Researcher: What kind of surface does the binder cover on this target, the abasic site processing protein from Flavobacteriia?

Modeller: A long stretch of loops, strands and helices, where lysines and arginines lie among aromatic side chains. All the structures and binding effects we discuss are computed, not measured.

Researcher: The target sequence, possibly one domain of the protein, is: MCFHFQQTKSIAEIQQRFQVVGEGNGGIFNGFQHPQTPVITNLSPQRLQNFSWGIIPHWSRDHKIRKYTLNAKLETINEKPSFRTAKRCLVLADGFFEWQWLDAKGKQKQKYLITNTAQEVFAFAGLWDEWVDQQSGELFYTYAIVTTEAQGIMREIHNTKLRMPFVLKPDEEKEWLQGGNVSPFTNFLAQPVQ

The starting design, an 87-residue minibinder, is: DEEEDEEEEEEEEIEERLEEHEWILDFIEEMLEELHGILDRLKRIYAKLKAKKGGKKAAKIIMKMIKIVEMIMKFLDEIFELVLYLI

In silico complex, binder last:
């Protein structure tokens, strides 16, 4: 499960890499705070937007479900009520964080920053939905990060559940947005951090 | 560091609970999605009746049905959280 990632590259780098215009927040993101982070949607693929992490399905009464919808397992996105009617997006990042358990109970853990060896700014496969607050009439745009089985070094790092976020290959980003089937990038660099 | 350790512990607990009770939680979400569709249909009927001459009495009945569906959905939300933390 991915609950922390960062996007620290400039807007100019994002705009050049993805051929988009618009604004995007930078920083280190904690999913449980539901931050607004830069995305590119299937409906506006030339536009950089800020959507909030933790998808709220359009059918929800309130926003409370979003604590549980930060990630969506690729294997079941077409079956789960929270995800099966969601639309596709790119969630922009330059790294994500994971904890490796060093013992069976997780009392000793090593935090890693994981980066893409091929690209400084990359995209997670994402799902997004639009939710209307019934009291205010306000629209909220929210997303989930797609996850998949851990591969390569991520099998050693995420050794508890063997999952990783689905990082898109550059030449398959448009196919993801168009509803196609794609394979995750797997050649990560992992650096231990404090 | 203690704050970060507490967050990581909460994250793993949530992940385990979602996996442990997946079928029941998915079932509750299925019910909520279906009730949302029913609620949308009732709201469209209400709007038509409210705009129609002579539809005011029927509109009040539909509004009562809307309130009942909303209450059931609230109850299901509470059950979802209970299953997640109690079991």
């Amino acid at each position: 499960m991915c609950f922390h990632f960062q996007q620290t590259k400039s807007i100019a780098e994002i705009q050049q890499r993805f051929q988009v215009v618009g604004e995007g927040n930078g920083g280190i993101f904690n999913g449980f705070q539901h931050p607004q982070t830069p995305v590119i949607t299937n409906l506006s693929p030339q536009r950089l937007q800020n959507f909030s992490w933790g998808i709220i399905p359009h059918w929800s009464r309130d926003h409370k479900i979003r604590k549980y919808t930060l990630n969506a397992k690729l294997e079941t996105i077409n079956e789960k009520p929270s995800f099966r009617t969601a639309k596709r997006c790119l969630v922009l990042a330059d790294g994500f964080f994971e904890w490796q358990w060093l013992d069976a109970k997780g009392k000793q853990k090593q935090k890693y920053l994981i980066t893409n060896t091929a690209q400084e700014v990359f995209a997670f496969a994402g799902l997004w939905d639009e939710w209307v607050d019934q009291q205010s009439g306000e629209l909220f745009y929210t997303y989930a990060i797609v996850t998949t089985e851990a591969q390569g070094i991520m099998r050693e790092i995420h050794n508890t559940k063997l999952r990783m976020p689905f990082v898109l290959k550059p030449d398959e980003e448009k196919e993801w947005l168009q509803g196609g089937n794609v394979s995750p990038f797997t050649n990560f660099l992992a650096q231990p951090v404090q | 560091d203690e704050e970060e350790d507490e967050e990581e512990e909460e994250e793993e607990e949530i992940e385990e609970r979602l996996e442990e009770h997946e079928w029941i939680l998915d079932f509750i979400e299925e019910m909520l999605e279906e009730l949302h569709g029913i609620l949308d249909r009732l709201k469209r009927i209400y709007a038509k009746l409210k705009a129609k001459k002579g539809g005011k009495k029927a509109a009040k009945i539909i509004m009562k049905m809307i309130k009942i569906v909303e209450m059931i959905m609230k109850f299901l939300d509470e059950i979802f959280e209970l299953v997640l933390y109690l079991i």

The first trial is E22H, in the binder's first helix. What happens?

Modeller: Glu22 forms a salt bridge with the target's Lys80. With histidine there, the design underperforms in silico. No reliable bound arrangement emerges, plausibly because a mostly neutral ring cannot replace the charge pairing. The starting sequence remains the working design.

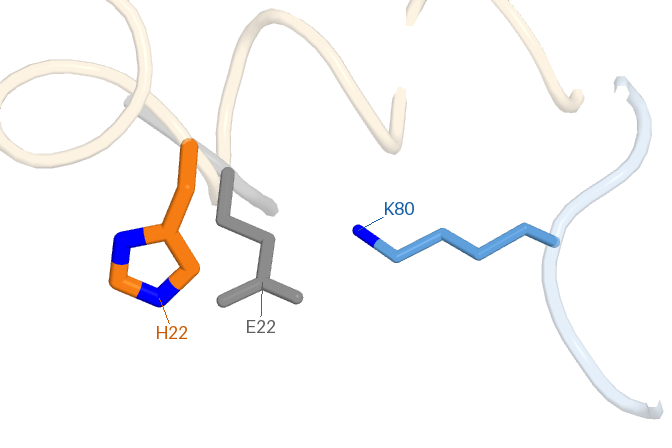
E22H beside target Lys80, with the old side chain in gray, the new one in orange and the target's residues in blue. In every panel, a dashed line is a polar contact in that particular model; some don't hold up in repeat predictions, and the text doesn't count them.

Researcher: What about K74R, in the second helix?

Modeller: Lys74 rests against the target's Arg61. Predicted affinity is essentially unchanged. Arginine lies against Arg61 too, bringing like charges close, so one long, positive side chain seems about as suitable as the other. Lys74 stays.

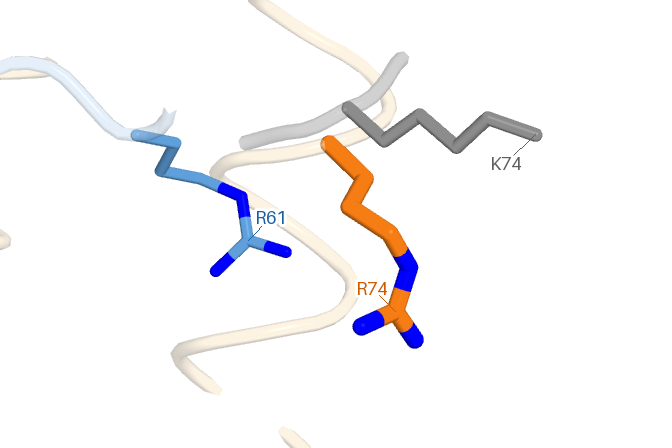
K74R beside target Arg61.

Researcher: And E11M+H36Y?

Modeller: Both are in the first helix. Glu11 touches the target's Phe3 and Phe32 and hydrogen-bonds to its His4. The binder's His36 lies against target His58 and Trp59, hydrogen-bonding to the latter's backbone. The pair outperforms the working design in silico and is carried forward.

Met11 and Tyr36 keep the packing without those hydrogen bonds. Elsewhere, binder Asp5 gains a salt bridge to target Lys109, while binder Ile14 leaves target Phe32. Methionine probably suits two phenylalanines better than a carboxylate does, and tyrosine offers a broader ring, but neither can be credited separately.

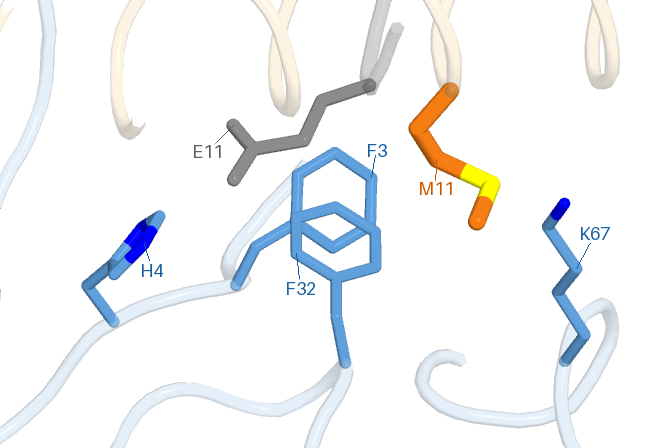
E11M among target Phe3, His4, Phe32 and Lys67.

Researcher: How does D26H+E70D+L84F fare?

Modeller: In the first helix, Asp26 pairs with target Lys80. In the second, Glu70 only grazes target Arg61, and Leu84 leans on target Tyr68. Predicted affinity increases, so all three join the working design.

His26 gives up the salt bridge but packs against target Lys80 and Pro81. Asp70 forms a salt bridge with target Arg61, and Phe84 sets a ring against target Tyr68. Better packing, the new charge pair or both could account for the gain.

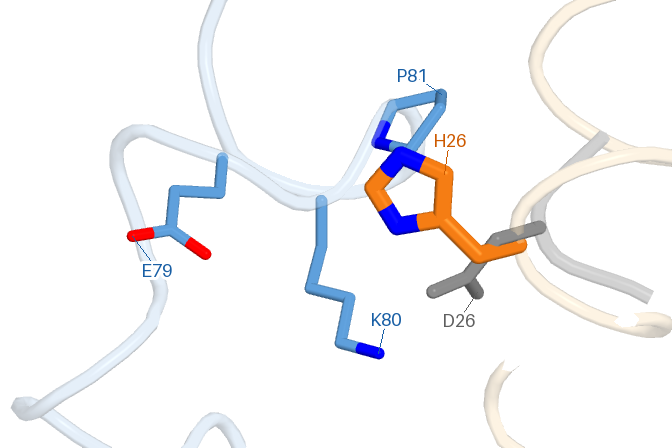
D26H near target Glu79, Lys80 and Pro81.

Researcher: What comes of E29F+M71G?

Modeller: Glu29, in the first helix, sits against target Trp59 and Pro81 and hydrogen-bonds to target Ser82 through both its backbone and side chain. Met71, in the second, has no lasting target contact. By the model, this variant is far less likely to bind, and it is dropped.

It cannot be placed with confidence. Phenylalanine cannot make those hydrogen bonds, and glycine tends to destabilize helices, so either could be responsible.

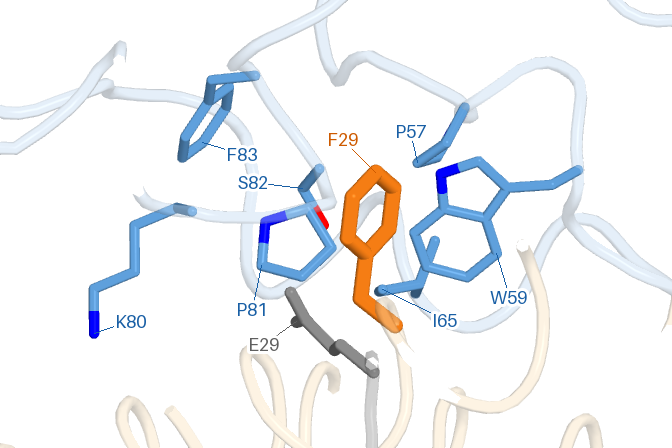
E29F overlaid on the earlier design's pose, with target residues including Trp59, Pro81 and Ser82.

Researcher: What does K74Y do?

Modeller: Lys74 still lies along target Arg61. The tyrosine variant is far inferior by the score, so lysine is retained. Its binding position is uncertain. Since arginine is tolerated, this site may prefer a flexible, charged side chain to a rigid ring, though the contacts don't explain so large a loss.

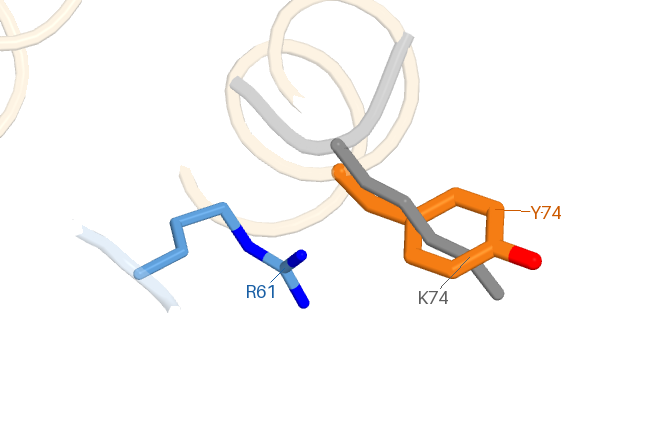
K74Y overlaid on the earlier design's pose, beside target Arg61.

Researcher: And E9R+E33G+E81L?

Modeller: In the first helix, Glu9 pairs with target Lys109, while Glu33 pairs with target Arg84 and touches Trp59. In the second, Glu81 forms a salt bridge with target Lys67 and both packs against and hydrogen-bonds to its neighbour Tyr68. Predicted affinity decreases sharply, and none is kept.

No dependable complex is predicted. Removing three acids that face positive residues, and reversing the charge of one, probably spoils the electrostatic match. Glycine may also loosen the helix.

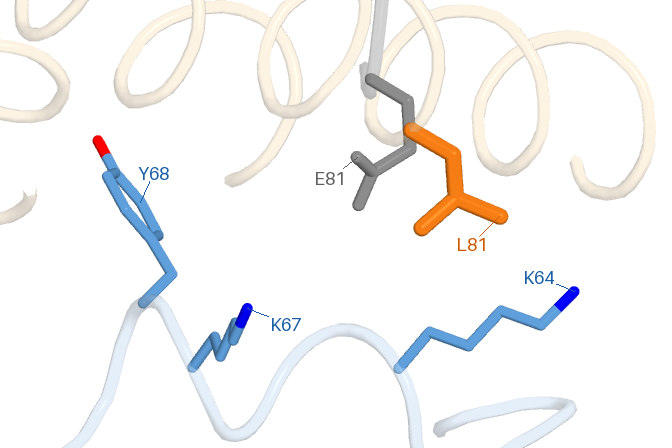
E81L near target Lys64, Lys67 and Tyr68.

Researcher: How about E22D?

Modeller: Glu22 both packs against target Lys80 and forms a salt bridge with it. The aspartate version is superior by the score and becomes the working design. Asp22 keeps the salt bridge without the packing. Taken with the histidine trial, this suggests that negative charge matters here, and a shorter side chain may lose less freedom on pairing.

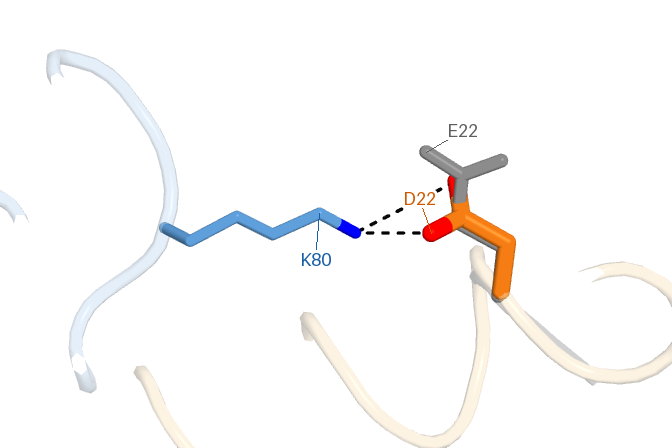
E22D beside target Lys80.

Researcher: What happens with L18Y?

Modeller: Leu18, in the first helix, rests on target Tyr68. The variant underperforms heavily in silico, so leucine stays. Tyr18 still touches that ring, but binder Glu8 loses its hydrogen bond to target Trp101 and its salt bridge to target Lys109, and sits near the target's negatively charged Glu98. The larger side chain may shift the helix, disturbing contacts several turns away.

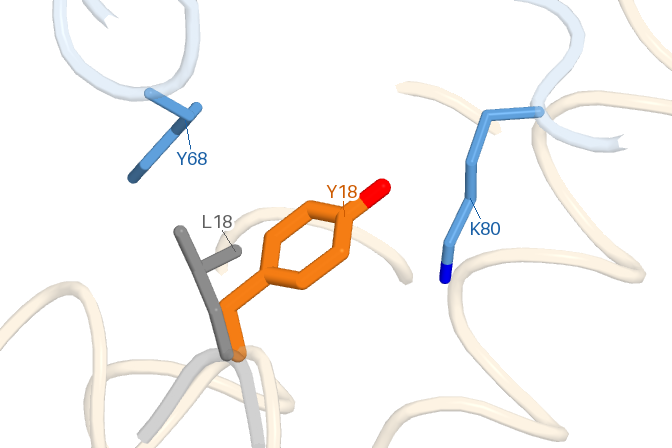
L18Y near target Tyr68 and Lys80.

Researcher: And E9D+D77T?

Modeller: Glu9 pairs with target Lys109. Asp77, in the second helix, pairs with target Arg61 but lies close to the target's Asp62. The variant is about level by the score and is not adopted.

Asp9 preserves its salt bridge, whereas Thr77 scarcely reaches either target residue. Losing an attraction and a repulsion together may roughly cancel out.

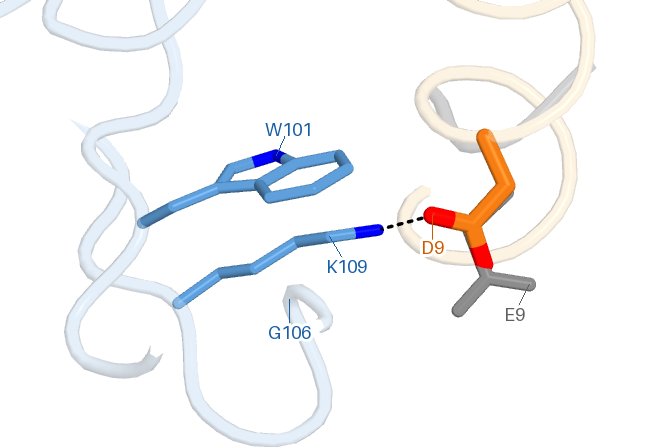
E9D near target Trp101, Gly106 and Lys109.

Researcher: What is the result of L18Y+K43R+E81N?

Modeller: Leu18 and Glu81 both contact target Tyr68, the glutamate with a hydrogen bond, while Lys43 in the first helix just brushes target Gln134. The model makes this combination much less likely to bind, and it is set aside. There is no trustworthy structure to inspect. L18Y is very costly alone and could suffice, leaving the other two replacements unjudged.

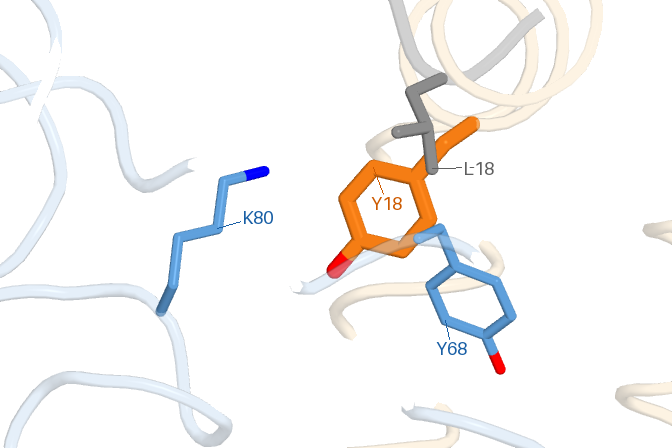
L18Y with target Tyr68 and Lys80.

Researcher: How does E15Q+E29F+E30A compare?

Modeller: All lie in the first helix. Glu15 hydrogen-bonds to the backbone of target Met1 and touches target Lys161. Glu29 holds target Ser82, and Glu30 meets target Pro81 and pairs with Arg84. Predicted affinity decreases greatly, so the working design stands.

The binder finds no convincing placement. Removing three acids and their polar contacts is a likely cause, though their shares can't be separated.

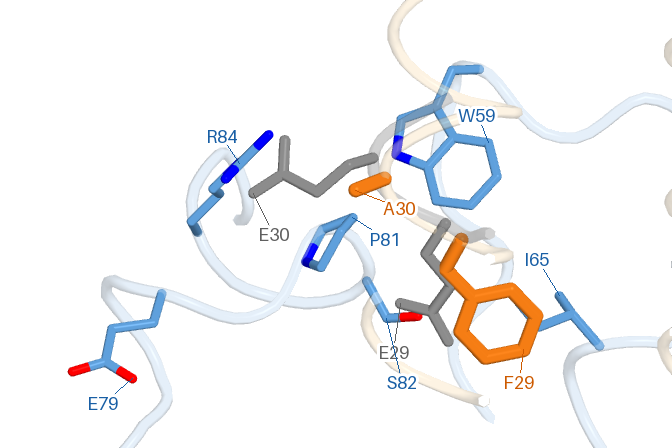
E29F+E30A among target residues including Trp59, Pro81, Ser82 and Arg84.

Researcher: What about E2L+E8Q+E29F?

Modeller: Glu2, near the binder's start, has no regular partner. Glu8 lies against target Phe3 and Trp99, hydrogen-bonds to Trp101 and pairs with Lys109. Glu29 again engages target Trp59, Pro81 and Ser82. By the score, this variant is far inferior, and it is discarded. Its bound position is unresolved. E29F is a suspect because it recurs in large losses, but so far it always has company.

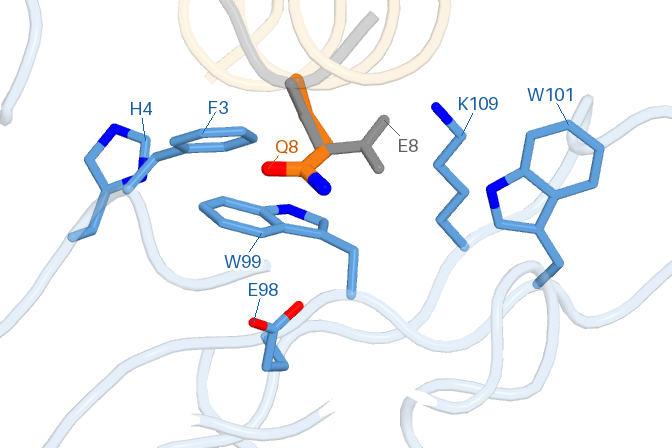
E8Q among target Phe3, His4, Glu98, Trp99, Trp101 and Lys109.

Researcher: And E29F by itself?

Modeller: Glu29 has the same packing and hydrogen bonds to target Ser82. The single replacement underperforms in silico by a wide margin, so glutamate remains. Again no credible complex appears. E29F is therefore enough to account for the losses in the combinations containing it. Despite the nearby tryptophan and proline, the site apparently needs a hydrogen-bond acceptor, or lacks room for a ring.

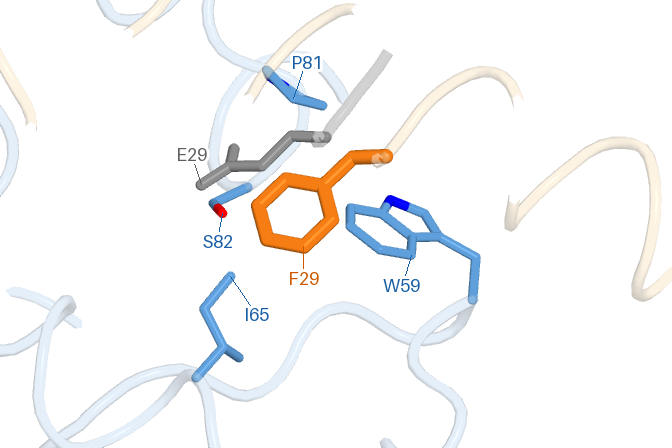
E29F among target Trp59, Ile65, Pro81 and Ser82.

Researcher: What does E2L+E8Q+L18Y give?

Modeller: Glu2 has no steady partner, Glu8 engages target Phe3, Trp99, Trp101 and Lys109, and Leu18 touches target Tyr68. Predicted affinity decreases, and the replacements are not kept.

Leu2 stays out of contact, and Tyr18 still meets target Tyr68. Gln8 retains target Phe3 and Trp99 but exchanges Trp101 and Lys109 for a hydrogen bond to target His4. The loss is smaller than with L18Y alone, perhaps because neutral Gln8 avoids repulsion from target Glu98, although its effect isn't isolated.

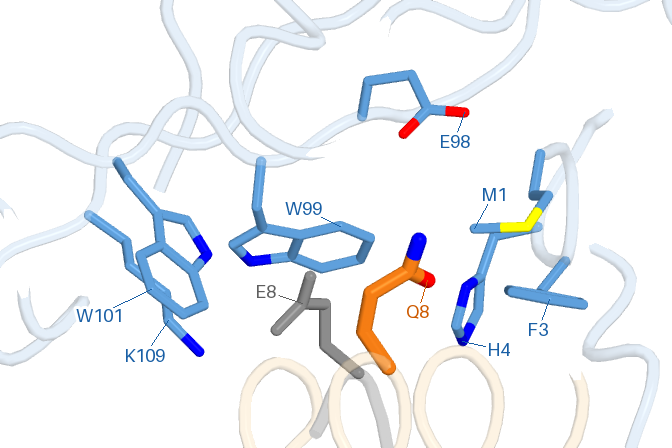
E8Q among target residues including Phe3, His4, Glu98, Trp99, Trp101 and Lys109.

Researcher: Which design is best overall?

Modeller: The one carrying E11M+E22D+D26H+H36Y+E70D+L84F. It far outperforms the starting design in silico, and its interface is confidently predicted.

Its sequence is: DEEEDEEEEEMEEIEERLEEHDWILHFIEEMLEELYGILDRLKRIYAKLKAKKGGKKAAKIIMKMIKIVDMIMKFLDEIFELVFYLI

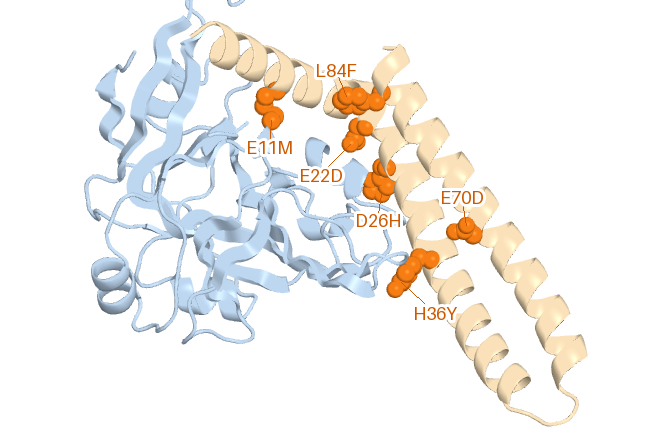
The final complex, with the target pale blue, the binder pale orange and side chains that differ from the start as orange spheres.

Researcher: So what does this target want from a binder?

Modeller: The predictions favor acids facing its positive residues. Binder Glu8 and Glu9 meet target Lys109, Glu19 meets target Lys73 and Lys161, Glu30 and Glu33 meet target Arg84, and Asp70 and Asp77 meet target Arg61. Single replacements give the clearest guidance: a short acid at binder position 22 for target Lys80, hydrogen-bonding glutamate at 29 for target Ser82, leucine at 18 against target Tyr68, and lysine or arginine at 74.

They also favor packing against the target's rings, though this evidence comes from grouped replacements: Met11 on target Phe3 and Phe32, His26 on target Pro81, Tyr36 on target His58 and Trp59, and Phe84 on target Tyr68. Rings on the binder don't suit every site, however. The predictions argue against tyrosine at 18 or 74, histidine at 22, phenylalanine at 29, and removing several interface acids at once.